Sequence changes in a nanobody against a DUF4375 domain-containing protein from Actinoplanes

The target was a DUF4375 domain-containing protein from Actinoplanes, and the binder was a nanobody, a single antibody domain that meets its target mainly through three loops, CDR1 to CDR3. Both chains are numbered sequentially from their first residue.

Target sequence: MADRDVLRDVWNRACEDEGTGVGDRHLSALLLVDGMVQNGGPNHAADSCEPGQIAAAAAAARYFGMGDLAALIEELPTAASDSGDENAEDRLSAAYHRLMPDGERLDAAFAARYDAAPEDFDPVES

Starting nanobody: QVQLVESGGGLVQPGGSLRLSCAASGSDIWTKTMGWYRQAPGKQRELVAHINYYGYTNYADSVKGRFTISRDNAKNTVYLQMNSLKPEDTAVYYCNEVIAAYGRGLYGGPDEYKSWGQGTQVTVSS

Structure prediction before any mutation:
């Protein structure tokens, strides 16, 4: 079981879009989109992210074992300002908050993946 | 139980600077949105800045451009750099978790249910 200091360092590097392992790349992709939703809601994420970034975040959610979140991330473009679906923001906000009220679910899923496949992440030297 | 200790306040002249610190113990804060609040005598406590766990920042209009919130997850600490201080910035400053509020209709619990520390006094006067 990985030391919490190690997990914190990996998380911090992913917030800076650093790290080259497949796990690092997934964590960065998910944190970017999740962080945008957490900051400004589904509309903010939908307007700010490229389709490739949305797809990468959904793939990352699946990598971390959060298939329900992945499906919801794939719906985010319906909240874009130009989508014409004026109810998407409220609907997706409620659904997203139910799945991800804060970062704790992602923390647990990340920690579980790191423990199962630490080789997916770049080494952390203290 | 999370404990939050604010420090770094003091007496400064208008135009001066202070750096506040919020050291957390008893729980990791790196998966949380953290914020700085302030309360002047006879007024309600107001949120002046927050930073989410991805690193997005938001500021009240009254401090935008003058204050900078940051975090050091390795030290479990949040900072508020306050520049160009004005007499109206005089208040007790507190840190706490900020419940994410995004989209329409979802908010965390009222601020009055939070546990608050002692705060740190900032006084700006000539």
């Amino acid at each position: 079981m990985a030391d919490r200091d190690v997990l914190r360092d990996v998380w911090n590097r992913a917030c800076e879009d650093e790290g080259t392992g497949v796990g690092d790349r997934h964590l960065s992709a998910l944190l970017l989109v999740d962080g945008m939703v957490q900051n400004g809601g589904p509309n903010h994420a939908a307007d700010s992210c490229e389709p490739g970034q949305i797809a990468a975040a959904a793939a990352a959610a699946r990598y971390f074992g959060m298939g329900d979140l992945a499906a919801l991330i794939e719906e985010l473009p319906t909240a874009a300002s130009d989508s014409g679906d004026e109810n998407a923001e409220d609907r997706l906000s409620a659904a997203y908050h139910r799945l991800m009220p804060d970062g704790e679910r992602l923390d647990a899923a990340f920690a579980a993946r790191y423990d199962a496949a630490p080789e997916d992440f770049d080494p952390v030297e203290s | 139980q999370v404990q939050l200790v604010e420090s770094g306040g003091g007496l400064v002249q208008p135009g001066g600077s202070l750096r506040l610190s919020c050291a957390a113990s008893g729980s990791d804060i790196w998966t949380k949105t953290m914020g700085w609040y302030r309360q002047a005598p006879g007024k309600q406590r107001e949120l002046v800045a927050h930073i989410n766990y991805y690193g997005y920042t938001n500021y009240a209009d009254s401090v935008k451009g003058r204050f900078t919130i940051s975090r050091d997850n390795a030290k479990n600490t949040v900072y508020l750099q306050m520049n160009s201080l004005k007499p109206e910035d005089t208040a007790v400053y507190y840190c706490n978790e900020v419940i994410a509020a995004y989209g329409r209709g979802l908010y965390g619990g009222p601020d009055e249910y939070k546990s608050w520390g002692q705060g740190t006094q900032v006084t700006v006067s000539s």

The site on the target was mostly helical. One helix offered Arg4, Leu7, Arg8, Trp11 and Cys15, and a second ran from Leu31 to Asn39. Further helical residues included Glu89, Asp90, Ser93, Tyr96, His97, Glu104 and Asp107, with Gly41 and the stretch from Met100 to Asp102 in loops. The surface thus combined greasy patches with many acidic groups and two arginines. Every structure and every binding outcome described here was computed; none was measured. Each mutant was compared with the parent, meaning the best design up to that point.

If valine in place of Tyr53 and phenylalanine in place of Tyr56 were introduced into the binder, binding to the target was predicted to weaken. Both positions lie in CDR2. In the parent, Tyr53 lay against the target's Trp11, Leu31 and Gln38 and hydrogen-bonded to Asp34, while Tyr56 covered Gly35, Met36 and Asn39. The mutant could not be placed reliably. Valine cannot form a side-chain hydrogen bond to Asp34, which may have contributed, but the two substitutions were not separated. The parent was kept.

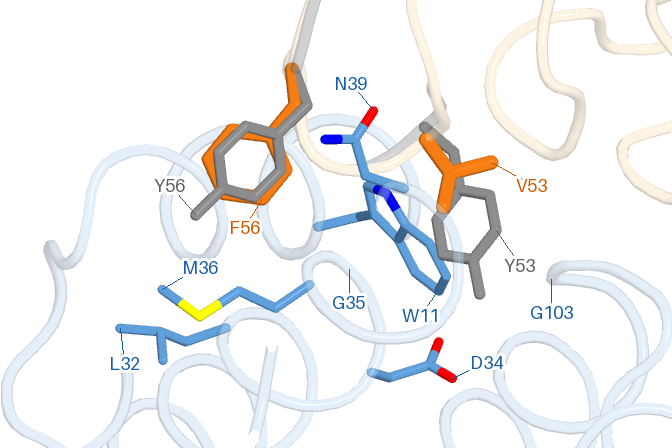
Valine in place of Tyr53 and phenylalanine in place of Tyr56, laid onto the parent's pose, with the old side chains gray, the new ones orange and target residues including Trp11, Asp34, Met36 and Asn39 blue. Only one of the repeated predictions is pictured each time, with dashes for its possible hydrogen bonds; the description keeps to bonds found in a majority of the models.

Introduced into the binder, aspartate in place of Asn52 (CDR2) and lysine in place of Arg104 (CDR3) gave a predicted affinity that was compromised. The Asn52 side chain had hydrogen-bonded to the backbone of the target's Gly35, and Arg104 had formed a salt bridge with Asp90. No dependable arrangement was found for either replacement. Lysine keeps the positive charge, whereas aspartate adds a negative one to an acidic site, a plausible but unproven cause. The parent again stood.

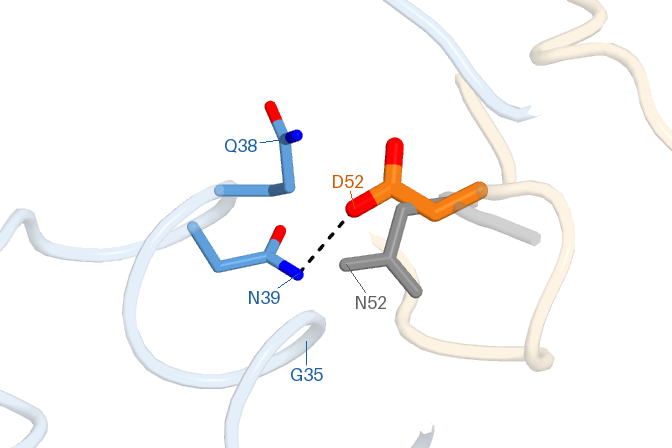
Aspartate in place of Asn52, with the target's Gly35, Gln38 and Asn39.

When it came to asparagine in place of Tyr53 and proline in place of Thr57, both in CDR2, binding to the target was predicted to get better. Asn53 gave up the contacts with Leu31 and Gln38 but stayed against Trp11, kept the hydrogen bond to Asp34 and added one from its backbone to Trp11. Pro57 made only a marginal contact with Asn39, where Thr57 had made none that lasted. Asparagine is smaller than tyrosine yet still polar, which may be why the link to Asp34 survived. The share owed to proline is unknown. This mutant became the parent.

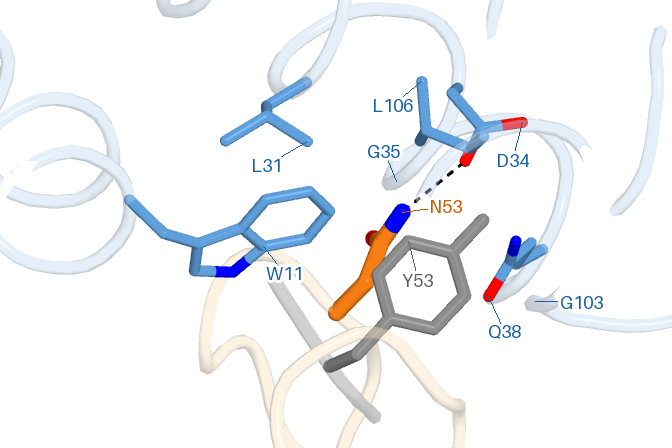
Asparagine in place of Tyr53, with target residues including Trp11, Leu31, Asp34 and Gln38.

Introduced into the parent, proline in place of Glu97 and serine in place of Tyr102, both in CDR3, produced no net change in predicted binding to the target. Glu97 had sat near the like-charged Asp102 and hydrogen-bonded to the backbone of Gly103; Pro97 made no lasting contact. Tyr102 had only grazed Ser93 and His97, and Ser102 touched its surroundings just as lightly. The binder also shifted: Lys32 gained a hydrogen bond to the backbone of Asp102, while Thr31 lost one to Asp107. Such gains and losses may have offset each other. The mutant was not carried forward.

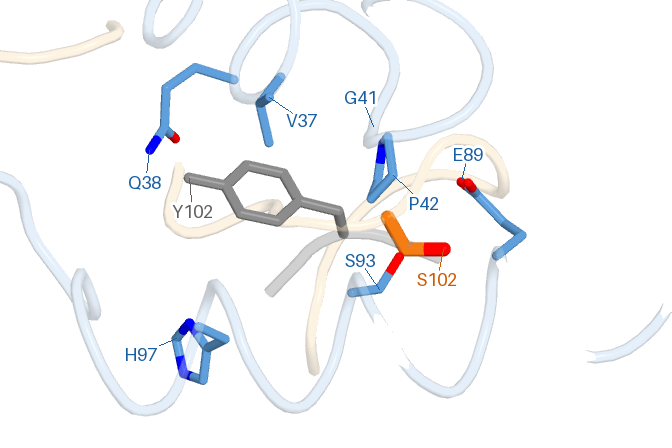
Serine in place of Tyr102, with target residues including Val37, Gln38, Glu89, Ser93 and His97.

If aspartate in place of Trp30 (CDR1) and arginine in place of Tyr56 (CDR2) were introduced into the binder, binding to the target was predicted to weaken greatly. Trp30 had covered the target's Arg4, Leu7, Arg8, Trp11 and Phe110, and its backbone had hydrogen-bonded to Trp11. Tyr56 had rested on Asn39. The mutant's position was unreliable. A small charged side chain cannot replace a broad aromatic one over Leu7 and Trp11, which probably mattered, though arginine may have added to the loss. The parent was retained.

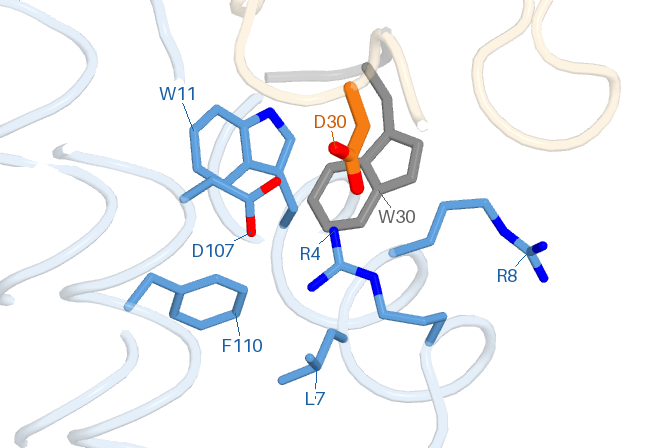
Aspartate in place of Trp30, laid onto the parent's pose, with the target's Arg4, Leu7, Arg8, Trp11, Asp107 and Phe110.

Introduced into the binder, aspartate in place of Pro57 (CDR2) and tryptophan in place of Ile99 (CDR3) gave a predicted affinity that was compromised. Residue 57 grazed Asn39 before and after. Ile99 had brushed His97 and Pro101, whereas Trp99 settled firmly against Pro101 and Asp102, and Glu97 moved off Asp102. These contacts do not explain the loss; they show only that a larger contact at position 99 did not secure a gain. The parent was unchanged.

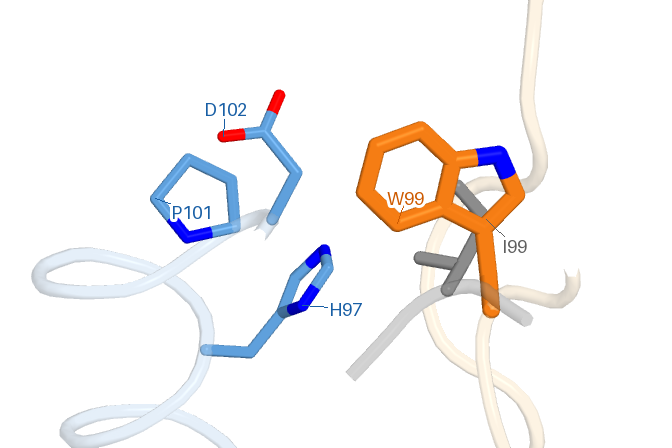
Tryptophan in place of Ile99, with the target's His97, Pro101 and Asp102.

When it came to tyrosine in place of Asp28 (CDR1) and histidine in place of Tyr102 (CDR3), binding to the target was predicted to get worse. Asp28 had formed a salt bridge with the target's Arg4; Tyr28 merely lay against that arginine. His102 exchanged light contacts with Ser93 and His97 for one with Ala94. Thr31 also lost its hydrogen bond to Asp107. Removing the charge that paired with Arg4 is a likely contributor, but histidine cannot be excluded. The parent stayed in place.

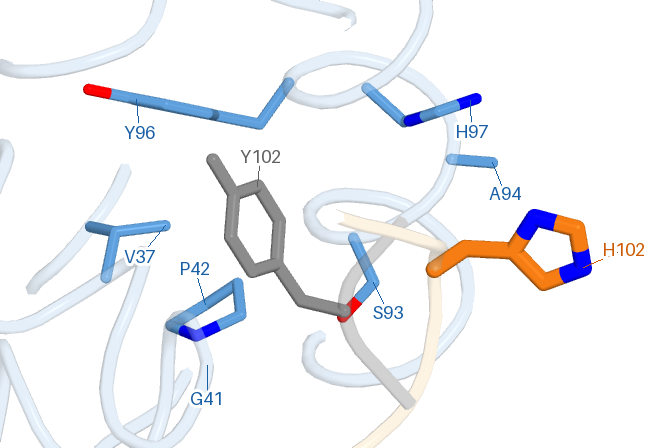
Histidine in place of Tyr102, with target residues including Val37, Ser93, Ala94, Tyr96 and His97.

Introduced into the parent, serine in place of Tyr54 and aspartate in place of Tyr56, both in CDR2, produced a large predicted loss in binding to the target. Tyr54 had covered Cys15, Leu31 and Leu32, and Tyr56 had touched Asn39. Neither replacement could be positioned with confidence. Serine is too small and polar to cover the two leucines as tyrosine did, a reasonable explanation for part of the drop. The parent was kept.

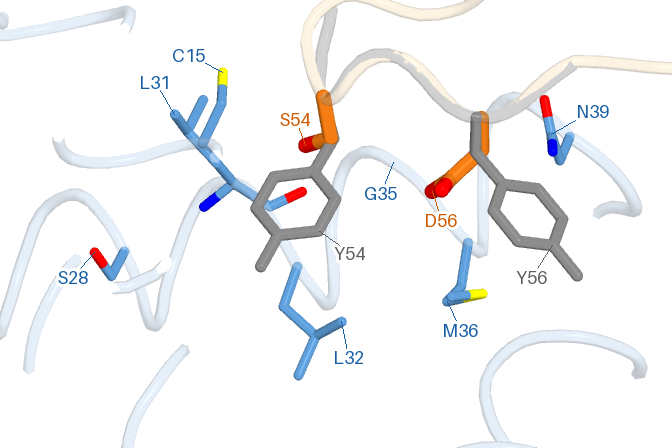
Serine in place of Tyr54 and aspartate in place of Tyr56, laid onto the parent's pose, with target residues including Cys15, Leu31, Leu32, Met36 and Asn39.

If phenylalanine in place of Trp30 (CDR1) and glycine in place of Ala100 (CDR3) were introduced into the binder, binding to the target was predicted to improve. Phe30 still covered Arg4, Leu7, Arg8 and Trp11 and kept the backbone hydrogen bond to Trp11, losing only Phe110. Gly100 gave up a backbone hydrogen bond to His97. The binder shifted, bringing Tyr102 against His97 but costing Asn53 its hydrogen bond to Asp34. Phenylalanine is smaller but still aromatic, which may explain how the main contacts survived; the source of the gain was not isolated. This mutant became the parent.

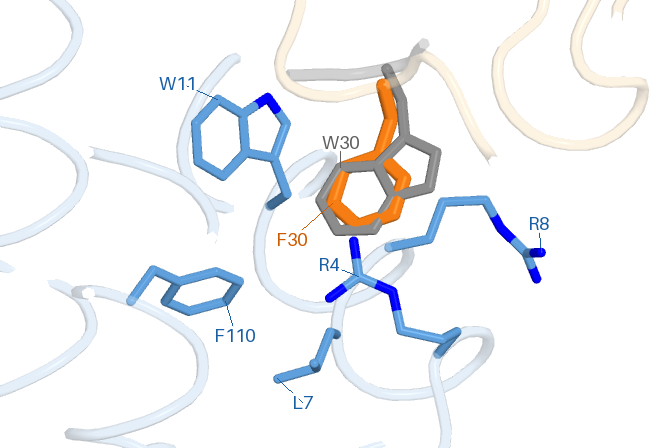
Phenylalanine in place of Trp30, with the target's Arg4, Leu7, Arg8, Trp11 and Phe110.

Introduced into the binder, alanine in place of Phe30 (CDR1) and threonine in place of Glu112 (CDR3) gave a predicted affinity that was severely compromised. Phe30 had covered Arg4, Leu7, Arg8 and Trp11, whereas Glu112 had made no lasting contact. The mutant had no trustworthy placement. Alanine is too small to fill the space of an aromatic ring, so position 30 is the likelier source, although the pair was tested together. The parent remained.

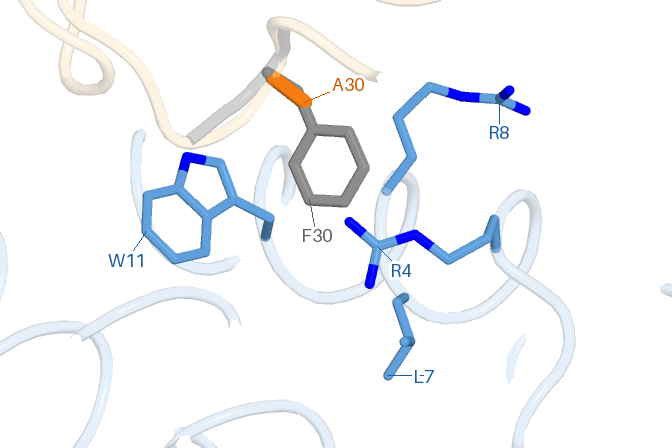
Alanine in place of Phe30, laid onto the parent's pose, with the target's Arg4, Leu7, Arg8 and Trp11.

When it came to proline in place of Phe30 (CDR1) and histidine in place of Tyr102 (CDR3), binding to the target was predicted to get far worse. Besides the contacts of Phe30, this put at risk those of Tyr102, which by now lay against Val37, Gln38, Tyr96 and His97 and hydrogen-bonded to the backbone of Met100. No reliable pose emerged. Proline lacks an aromatic ring, which may have hurt, but the contribution of histidine is unresolved. The parent was retained.

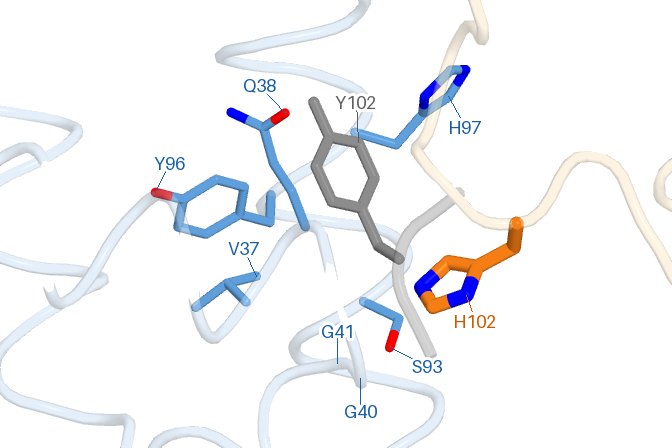
Histidine in place of Tyr102, laid onto the parent's pose, with target residues including Val37, Gln38, Ser93, Tyr96 and His97.

Introduced into the parent, tryptophan in place of Phe30 (CDR1) and leucine in place of Tyr102 (CDR3) produced a predicted loss in binding to the target. Trp30 reproduced the contacts of Phe30. Leu102 kept its four neighbours but lost the hydrogen bond to the backbone of Met100, and Asn53 lost its backbone hydrogen bond to Trp11. Leucine has no hydroxyl group, which may account for part of the loss. The parent was unchanged.

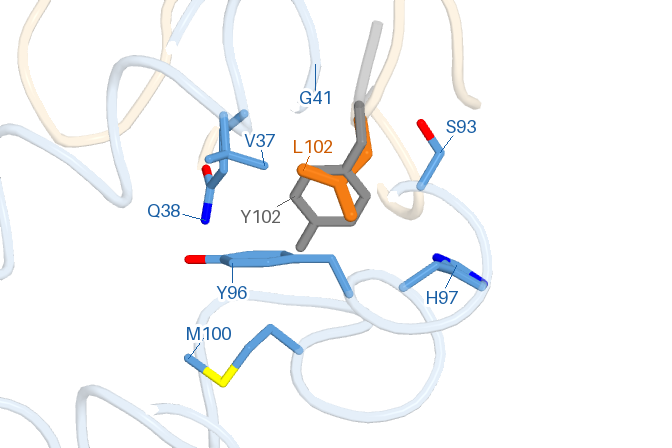
Leucine in place of Tyr102, with target residues including Val37, Gln38, Tyr96, His97 and Met100.

If methionine in place of Tyr56 (CDR2) was introduced into the binder, binding to the target was predicted to improve. Tyr56 had lain against Met36 and Asn39; Met56 kept both and added Gly35, while Tyr107 drew away from Ser93. A flexible, greasy side chain probably suits Met36 and its neighbours. As the only substitution, it can be credited with the gain. This mutant became the parent.

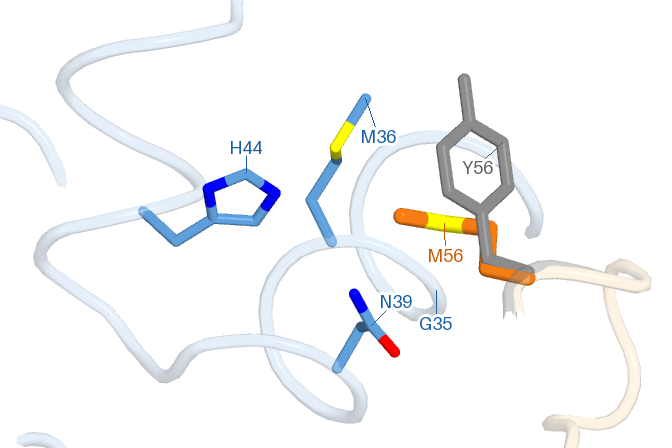
Methionine in place of Tyr56, with the target's Gly35, Met36, Asn39 and His44.

Introduced into the binder, arginine in place of Thr31 (CDR1) and asparagine in place of Tyr54 (CDR2) gave a predicted affinity that was severely compromised. Thr31 had touched Trp11 and hydrogen-bonded to Asp107; Tyr54 had covered Cys15, Leu31 and Leu32. The new side chains could not be placed dependably. Asparagine, small and polar, is poorly suited to covering leucines, but the effect of arginine remains unknown. The parent stood.

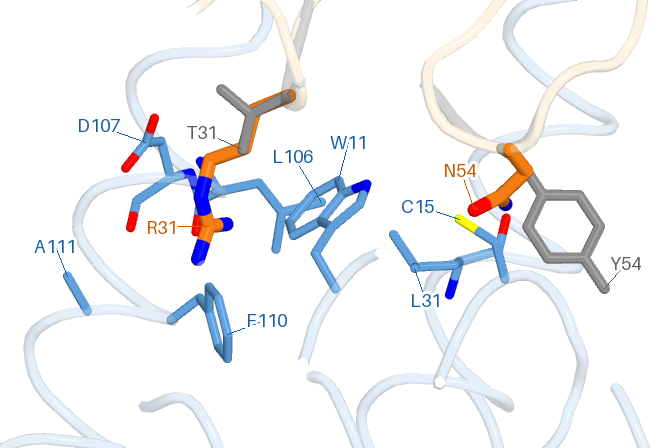
Asparagine in place of Tyr54 and arginine in place of Thr31, laid onto the parent's pose, with target residues including Trp11, Cys15, Leu31 and Asp107.

When it came to asparagine in place of Thr31 (CDR1) and asparagine in place of Gly103 (CDR3), binding to the target was predicted to get far worse. Asn31 kept the contacts with Trp11 and Asp107. Gly103 had grazed Gly41 and Glu89, and Asn103 made no lasting contact. Phe30 lost Leu7 and Tyr102 lost Tyr96. These changes fit a weaker interface but do not explain so large a drop. The parent was kept.

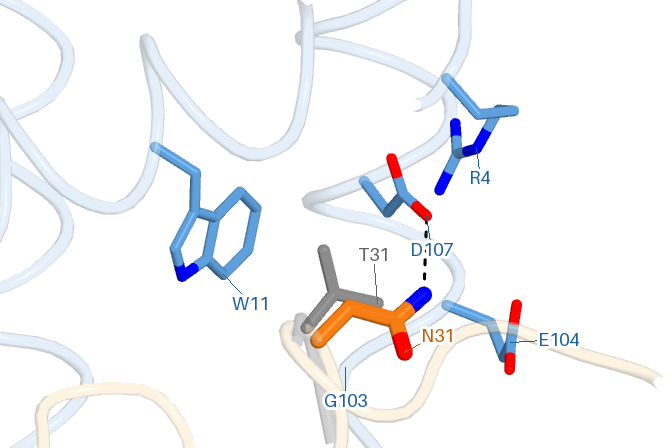
Asparagine in place of Thr31, with the target's Arg4, Trp11, Gly103, Glu104 and Asp107.

Introduced into the parent, alanine in place of Asn52 (CDR2) and serine in place of Gly103 (CDR3) produced a predicted loss in binding to the target. Asn52 had hydrogen-bonded to the backbone of Gly35 and lain against Gln38; Ala52 only touched Gly35. Ser103 lost the faint contacts of glycine. His50 gained hydrogen bonds to the backbones of Gln38 and Asn39, evidently without compensating. Alanine has no polar side-chain group, a probable factor. The parent was not replaced.

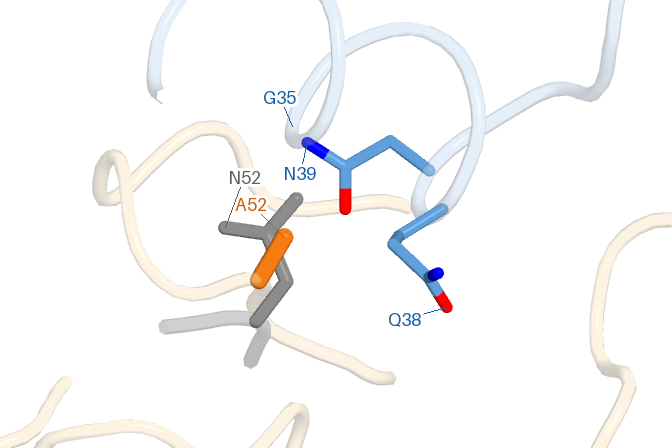
Alanine in place of Asn52, with the target's Gly35, Gln38 and Asn39.

The best design overall was therefore the mutant with methionine at position 56, which also carried Phe30, Asn53, Pro57 and Gly100. It was predicted to bind far better than the starting nanobody.

Final nanobody: QVQLVESGGGLVQPGGSLRLSCAASGSDIFTKTMGWYRQAPGKQRELVAHINNYGMPNYADSVKGRFTISRDNAKNTVYLQMNSLKPEDTAVYYCNEVIGAYGRGLYGGPDEYKSWGQGTQVTVSS

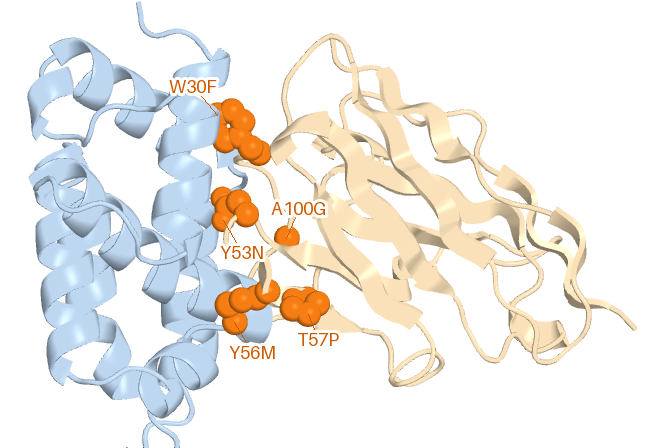
The whole final complex, with the target pale blue, the binder pale orange and the side chains that differ from the start shown as orange spheres.

Taken together, the predictions favored a binder with an aromatic residue at position 30, over the target's Arg4, Leu7, Arg8 and Trp11. Phenylalanine served best there; aspartate, alanine and proline all appeared in strongly losing pairs. They also favored tyrosine at 54 to cover Cys15, Leu31 and Leu32, since small polar replacements accompanied large losses. At 56, methionine was the one clearly isolated improvement, against Gly35, Met36 and Asn39. Asparagine looked suitable at 52, for the backbone of Gly35, and at 53, beside Trp11, though the gain at 53 came together with Pro57.

Other preferences were less certain. Asp28 suited Arg4, and Thr31 was best left alone near Asp107. Tyr102 seemed worth keeping once it lay against Val37, Gln38 and Tyr96, although serine there had been neutral in an earlier pose, alongside a second change. Glycine at 103 was safer than asparagine or serine, again judged only from pairs. What the predictions advised against was shrinking the aromatic contacts at 30 and 54, adding negative charge without a positive partner, and assuming that a larger contact must strengthen binding.